User: How can a nanobody grip a surface where greasy side chains, charges and exposed backbone lie side by side? The target is the ATP synthase epsilon chain from Chloroflexota.

Target: MSFTLEIVTPERLTWSGEATALVLPTVDGEVGILPKHEPYVTVLGLGEGRITTKDGGVELLAIIGGFVQVRPDRVLVLAESADLAADLDLTAIEKAKAEAEQALAQVDQADPGAVATARAAMARALLHLNVAERRRRRG

Starting nanobody: QVQLQESGGGLVQPGGSLRLSCAASGSSVRMYSAGWYRQAPGKQRELVAAIFSSGRTIYADSVKGRFTISRDNAKNTVYLQMNSLKPEDTAVYYCTAAVTLSLTNYWGQGTQVTVSS

Predicted structure:
């Protein structure tokens, strides 16, 4: 038993296919979605997504913000950013992490918006690193 | 600090219309995605409508065709146009938005919508 899953960002269709399970980071915590799940709409957080494909494989991805619409036979994820672990470049991630660390060190602590932006960049870099490392350990 | 302020709620007769507004204010504010939730007494909070940074929208089935979410990026404001209102739409409506792509959405204080004859 499976459901149709689409993961879409403003730029592209990141993933499309049949899934038997989906785990997503939401503002209410991590949510697991199985076939014939009751209708459900919520806001995505920042975290790891996991797709169990129809063939039993697992696809990991980094999810950053957005919304999910769940129906019994179909799930639509509208993410501000979604990157498959298989597509992540560790060298680029380490560079992004270093840049985020520098931005945090230089940020004006009296500017809450700038602080939040710098922290968000760091959180994104760490998420990508964690997702990439988890794929490597499984793989 | 980022703050979200809802307005436009009130008492309306069945079949009537209201337009809710949610304005984001604060330093370095840019609205990425936003949504409207509602909570009726004794019920769980539910997402009513959401708008993606691209302008794509999602609606709960119970409001499709009656409600329209839109945004004005220049004003950092999101709107909910509510038409053909029914008594079951009675709830406190909360705005939420991701304004800096942070881990935490910002929430408004809520605005009451009451649909009663």
């Amino acid at each position: 038993m499976s459901f149709t899953l689409e993961i879409v960002t403003p730029e592209r269709l990141t993933w499309s296919g049949e899934a038997t399970a989906l785990v997503l980071p939401t503002v209410d915590g991590e949510v697991g979605i199985l076939p014939k799940h009751e209708p459900y709409v919520t806001v995505l957080g920042l975290g790891e997504g996991r797709i169990t494909t129809k063939d039993g494989g697992v696809e990991l991805l980094a999810i950053i913000g957005g919304f999910v619409q769940v129906r019994p036979d179909r799930v639509l994820v509208l993410a501000e950013s979604a990157d498959l672990a298989a597509d992540l470049d560790l060298t680029a991630i380490e560079k992004a992490k270093a840049e985020a660390e520098q931005a945090l060190a230089q940020v004006d602590q009296a500017d809450p918006g700038a602080v939040a932006t710098a922290r968000a960049a760091m959180a994104r870099a760490l998420l990508h690193l964690n997702v990439a490392e988890r794929r490597r350990r499984r793989g | 600090q980022v703050q979200l302020q809802e307005s436009g709620g009130g008492l309306v007769q069945p079949g009537g219309s209201l337009r809710l507004s949610c304005a984001a204010s604060g330093s370095s504010v840019r609205m990425y995605s936003a949504g409207w939730y509602r909570q009726a007494p004794g019920k769980q909070r539910e997402l009513v409508a959401a708008i993606f940074s691209s302008g794509r929208t999602i609606y709960a089935d119970s409001v499709k065709g009656r409600f329209t979410i839109s945004r004005d990026n220049a004003k950092n404001t999101v709107y909910l146009q509510m038409n053909s209102l029914k008594p079951e739409d009675t709830a406190v409506y909360y705005c939420t938005a991701a304004v800096t792509l942070s881990l935490t959405n910002y929430w408004g204080q809520g605005t009451q919508v009451t649909v009663s004859s």

Advisor: It has to cover the nonpolar parts without stranding polar groups. All structures and outcomes here are computed, with no experimental check. Numbering is sequential along each chain, not by an antibody scheme. Each variant is made from, and compared with, the best design so far, the incumbent.

User: Binder Phe52 in CDR2 touches target Thr9, Pro10, Leu78, Ala79 and Glu80, while Ala98 in CDR3 has no steady partner. Does p.Phe52Met + p.Ala98Leu affect predicted binding?

Advisor: It seems to: binding improves, and both are kept. Met52 trades target Thr9 for Phe67, and Leu98 reaches target Glu80. Flexibility at 52 or extra reach at 98 could be responsible.

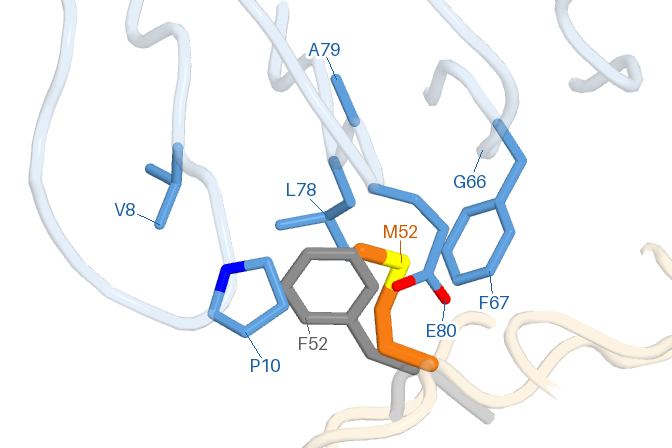
p.Phe52Met near target Pro10, Phe67 and Glu80, with the old side chain gray, the new one orange and the target blue. The close-ups each come from a single predicted structure, whose polar contacts are dashed; some don't hold up in repeat predictions, and the text doesn't count them.

User: Binder Ile58 rests on target Leu78, and the Tyr59 backbone hydrogen-bonds to target Gln69. Is p.Ile58Asp + p.Tyr59Phe predicted to bind more strongly or more weakly?

Advisor: Neither, so the incumbent stays. The binder shifts, Asp58 meets target Phe67 and hydrogen-bonds to Gln69, and Phe59 has no steady contact. The new bond may just replace the lost one.

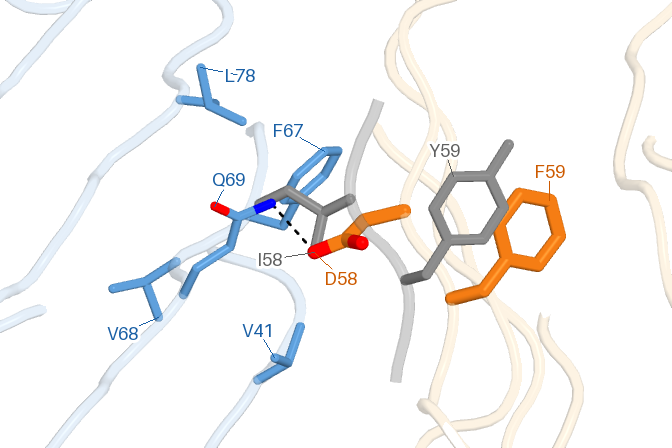
p.Ile58Asp + p.Tyr59Phe near target Phe67, Gln69 and Leu78.

User: Binder Ile51 only grazes target Phe67. Would p.Ile51Val weaken modelled binding?

Advisor: No, it is equivalent, and is not kept. Valine grazes the same ring, so the missing carbon probably contributes little.

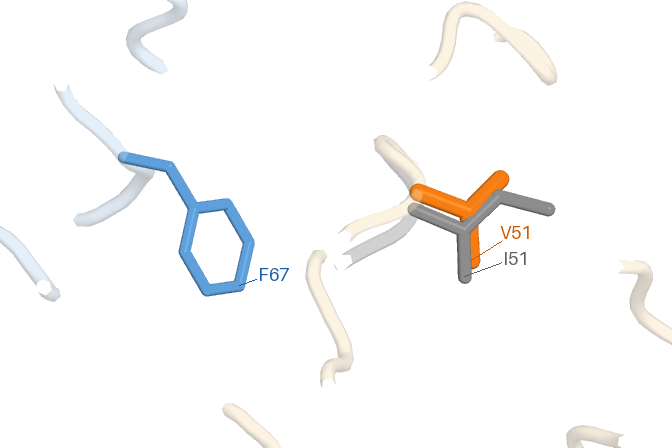
p.Ile51Val beside target Phe67.

User: Binder Thr96 in CDR3 brushes target Val43. True or false: p.Thr96Leu and the incumbent are predicted to bind about equally?

Advisor: False; the variant binds worse and is dropped. Leucine does settle against target Val43, so that contact doesn't explain the loss. The position may suit a small residue.

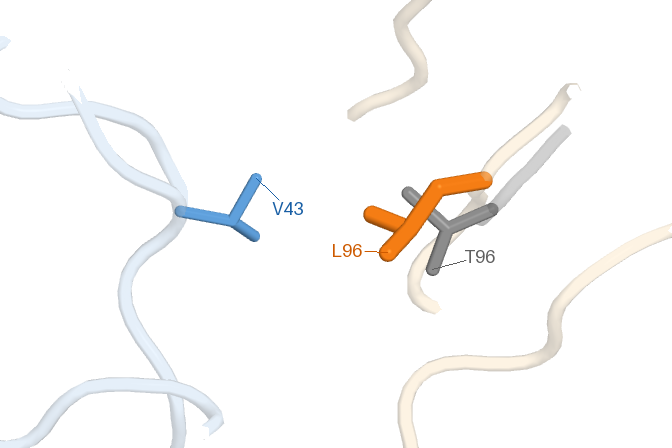
p.Thr96Leu beside target Val43.

User: Binder Thr100 skims target helix residues Ala116, Thr117 and Ala120. Does p.Thr100Pro gain predicted affinity?

Advisor: No, it loses affinity and is discarded. Proline skims only target Ala120, and binder Tyr59 loses its bond to target Gln69. The rigid ring may constrain CDR3 awkwardly.

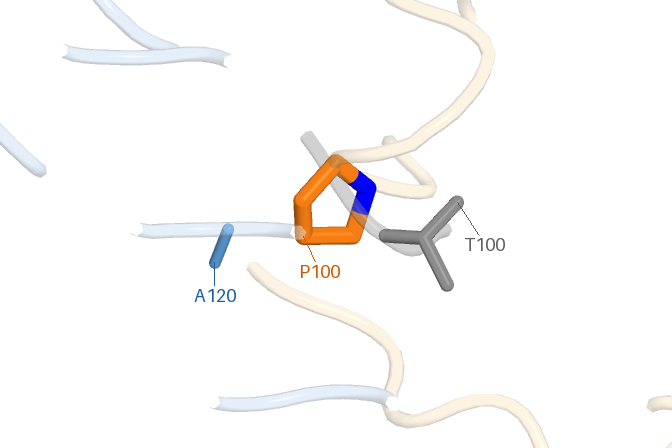
p.Thr100Pro near target Ala120, with the old binder laid onto the new pose.

User: Binder Ser33 in CDR1 touches target Phe67 and Glu80, bonding to the latter through its own backbone. Does p.Ser33Thr affect computed binding?

Advisor: It appears to: binding improves, making a new incumbent. The pose shifts, and Thr33 adds contact with target Val43 and hydrogen bonds to the Gly66 backbone and Glu80. Its methyl plausibly fills space while holding the hydroxyl in position.

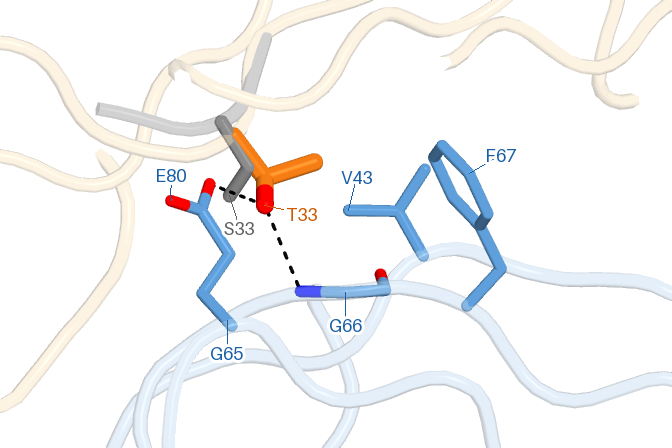
p.Ser33Thr among target Val43, Gly66 and Glu80, with the old binder laid onto the new pose.

User: Binder Asn105 lies against target Val27. Stronger or weaker for p.Asn105Leu, as predicted?

Advisor: About equal, so Asn105 stays. Leucine adds target Gly45, but binder Leu98 loses target Leu46, perhaps cancelling the benefit.

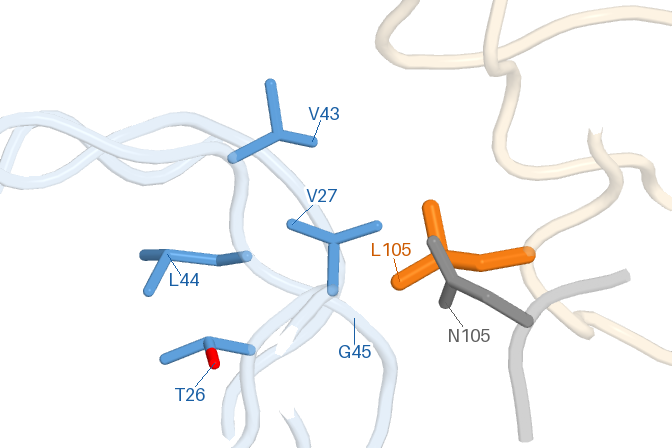
p.Asn105Leu near target Val27 and Gly45.

User: Binder Ile58 now touches target Val41, Phe67 and Gln69. Is p.Ile58Val expected to make a weaker binder?

Advisor: Stronger, in fact, and it is carried forward. Valine keeps those partners, and binder Met52 regains target Leu78. Other contacts fade, so the cause is unclear, though a shorter side chain may seat more easily.

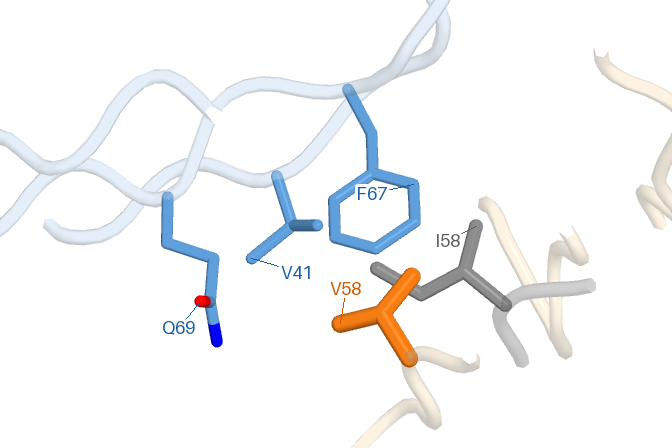
p.Ile58Val against target Val41, Phe67 and Gln69.

User: Binder Leu101 scarcely reaches target Ala120. Claim: p.Leu101Ala matches the incumbent in predicted binding.

Advisor: True, and the incumbent stands. Alanine lightly touches target Ala116 and Arg119, suggesting that leucine's bulk is dispensable.

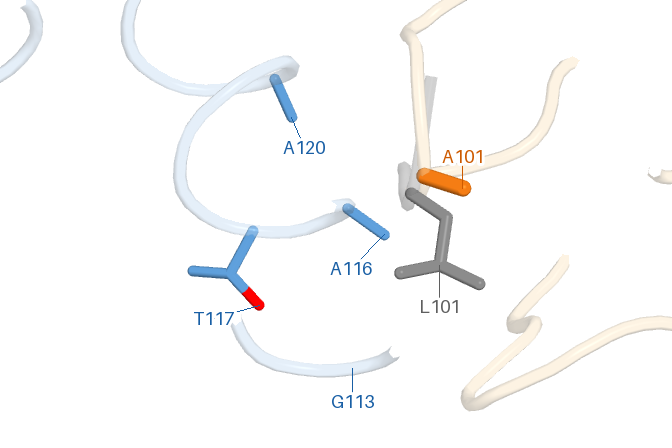
p.Leu101Ala near target Ala116 and Ala120.

User: Binder Thr100 and Leu101 graze target Ala120, and Leu103 grazes target Leu46 and Ala123. Does p.Thr100Val + p.Leu101Ala + p.Leu103Gly raise modelled affinity?

Advisor: Yes, and all three are adopted. Val100 nestles against target Leu46 and Ala120, Ala101 meets Arg119, and Gly103 stays marginal. Replacing a hydroxyl with a methyl should suit that nonpolar patch, but neither the valine nor the glycine is isolated, and the alanine alone makes no difference.

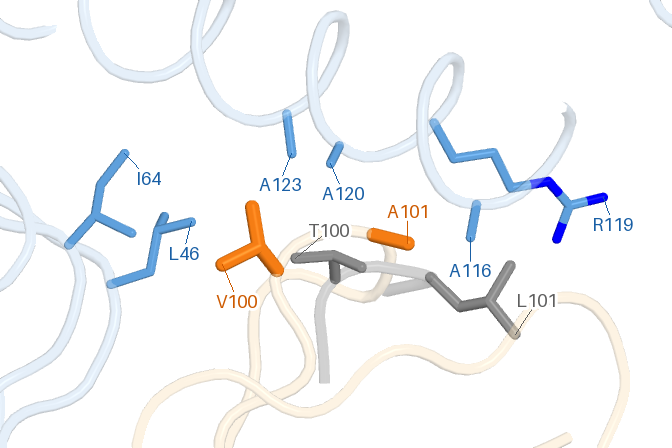
p.Thr100Val + p.Leu101Ala near target Leu46, Arg119 and Ala120, with the old binder laid onto the new pose.

User: Binder Leu98 contacts target Gly45 and Ile64, Ala101 contacts target Arg119, and Asn105 contacts target Val27. Does p.Leu98Tyr + p.Ala101Pro + p.Asn105Val affect predicted binding?

Advisor: It seems to: binding weakens greatly, and the set is rejected. Tyr98 meets target Leu46 and Ile64, Pro101 moves to Ala116, and Val105 keeps Val27. Binder Val100 loses target Leu46, so the tyrosine may crowd it out, or the proline may distort the loop.

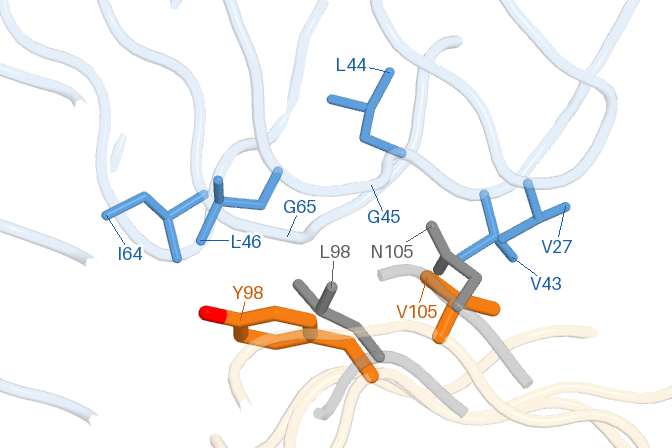
p.Leu98Tyr + p.Asn105Val near target Val27, Leu46 and Ile64.

User: Binder Tyr32 leans on target Glu80, and Val58 on target Val41, Phe67 and Gln69. Is modelled binding stronger or weaker with p.Tyr32Lys + p.Val58Tyr?

Advisor: Neither, and the incumbent remains. Lys32 touches target Glu80 without forming a salt bridge, while Tyr58 keeps Val41 and Phe67. Both positions may be tolerant, or the effects may cancel.

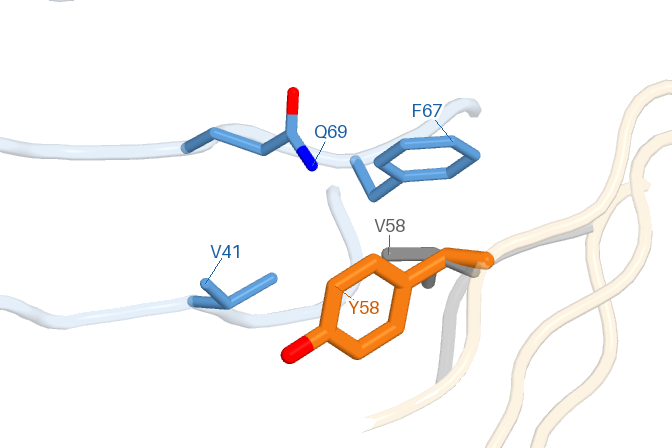
p.Val58Tyr near target Val41, Phe67 and Gln69.

User: Binder Thr33 bonds to target Gly66 and Glu80, Thr57 brushes target Phe67, and Thr96 now touches target Val27. Would p.Thr33Arg + p.Thr57Ile + p.Thr96Glu weaken predicted binding?

Advisor: Yes, drastically, so none is kept. No reliable pose emerges, leaving no contacts to interpret. Long, charged side chains probably fit poorly at 33 and 96, but the blame cannot be divided.

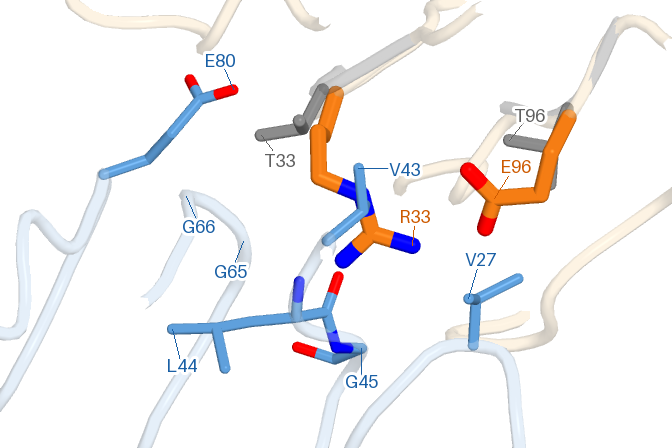
p.Thr33Arg + p.Thr96Glu near target Val27, Val43 and Glu80, with the variant laid onto the earlier design's pose.

User: Binder Thr33 also touches target Val43, Arg56 lies on target Phe67, and Gly103 skims target Leu46. True or false: p.Thr33Ser + p.Arg56Ile + p.Gly103Tyr leaves computed binding about the same?

Advisor: False; it binds worse and is set aside. Ser33 loses target Val43 and one bond to Glu80, Ile56 moves to Pro10, and Tyr103 spreads over Leu46, Ile64, Ala120 and Ala123. The result fits threonine's earlier advantage over serine, though the other substitutions may contribute.

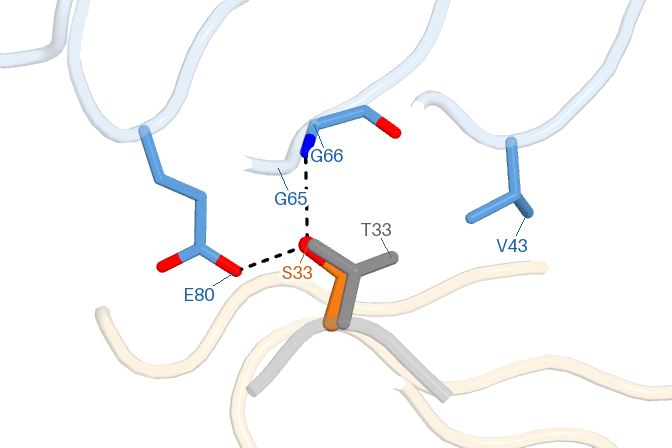
p.Thr33Ser among target Val43, Gly66 and Glu80.

User: Binder Tyr32 still touches target Glu80, and Thr57 brushes target Phe67. Is p.Tyr32Trp + p.Thr57Ile a predicted gain in affinity?

Advisor: No, a loss, and the pair is dropped. Ile57 remains peripheral, while Trp32 extends to target Leu46, Ile64 and Ala120. Binder Val100 loses target Leu46, so the larger ring may compete with CDR3 for space.

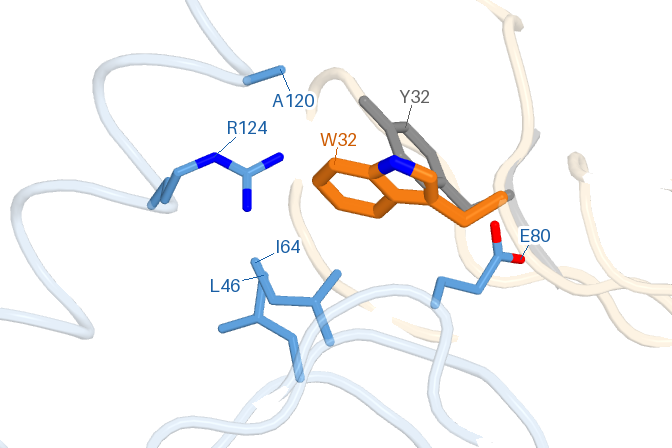
p.Tyr32Trp near target Leu46, Ile64, Glu80 and Ala120.

User: Binder Leu98 sits against target Gly45 and Ile64. Does p.Leu98Glu affect modelled binding?

Advisor: It seems to: binding falls sharply, so leucine stays. Glutamate hydrogen-bonds to the target Gly65 backbone but gives up leucine's contacts, and binder Thr96 and Val100 lose target Val27 and Leu46, respectively. That bond probably cannot repay stripping water from a charge in nonpolar surroundings.

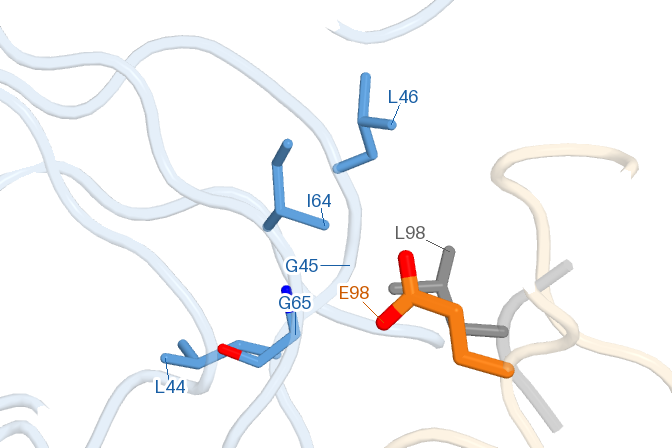
p.Leu98Glu near target Gly45, Ile64 and Gly65.

User: Binder Thr96 rests on target Val27. Is p.Thr96Trp predicted to be stronger or weaker?

Advisor: Weaker, so threonine stays. Tryptophan covers target Val27 and Val43, but binder Asn105 loses target Val27. Together with the leucine result, this suggests little room for bulk.

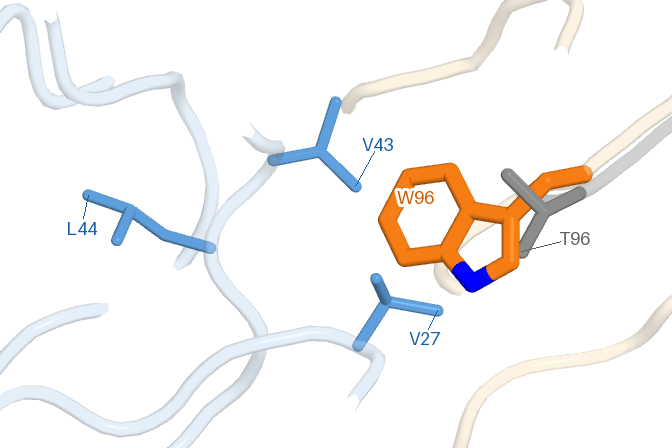
p.Thr96Trp against target Val27 and Val43.

User: Which design comes out best, and what does this target want?

Advisor: The best carries p.Ser33Thr + p.Phe52Met + p.Ile58Val + p.Ala98Leu + p.Thr100Val + p.Leu101Ala + p.Leu103Gly. It is predicted to bind far better than the start, with a confidently modelled interface.

Final nanobody: QVQLQESGGGLVQPGGSLRLSCAASGSSVRMYTAGWYRQAPGKQRELVAAIMSSGRTVYADSVKGRFTISRDNAKNTVYLQMNSLKPEDTAVYYCTALVVASGTNYWGQGTQVTVSS

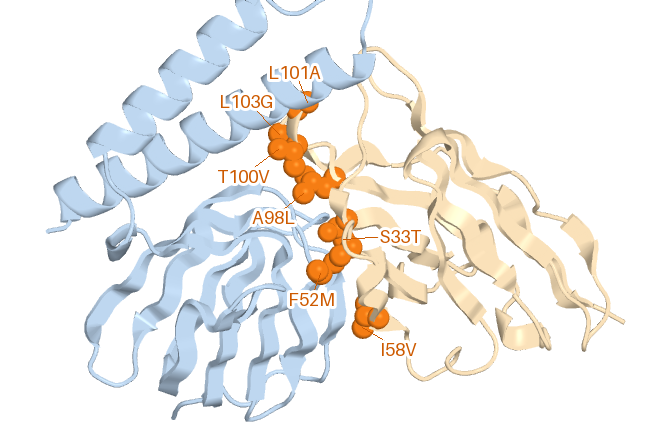
The final complex, with the target pale blue, the binder pale orange and the changed side chains as orange spheres.

The predictions favor a polar anchor surrounded by moderately sized nonpolar side chains. Threonine at binder position 33 touches target Val43 while hydrogen-bonding to Gly66 and Glu80. Binder Ser53 also bonds to target Glu80, and framework Tyr37 to target Thr42 and the Val43 backbone, though neither position is varied.

Around these, the predictions favor binder Val58 over target Val41 and Phe67, Leu98 against target Gly45 and Ile64, and a small residue like Thr96 by target Val27. Binder Met52, by target Pro10 and Phe67, and Val100, by target Leu46 and Ala120, have support only in combination.

They disfavor a negative charge at binder position 98, bulk at 96 and proline at 100, and less certainly large residues at 33 and tryptophan at 32. Extra contact alone is no guide to predicted binding, especially when it costs a neighbor its own.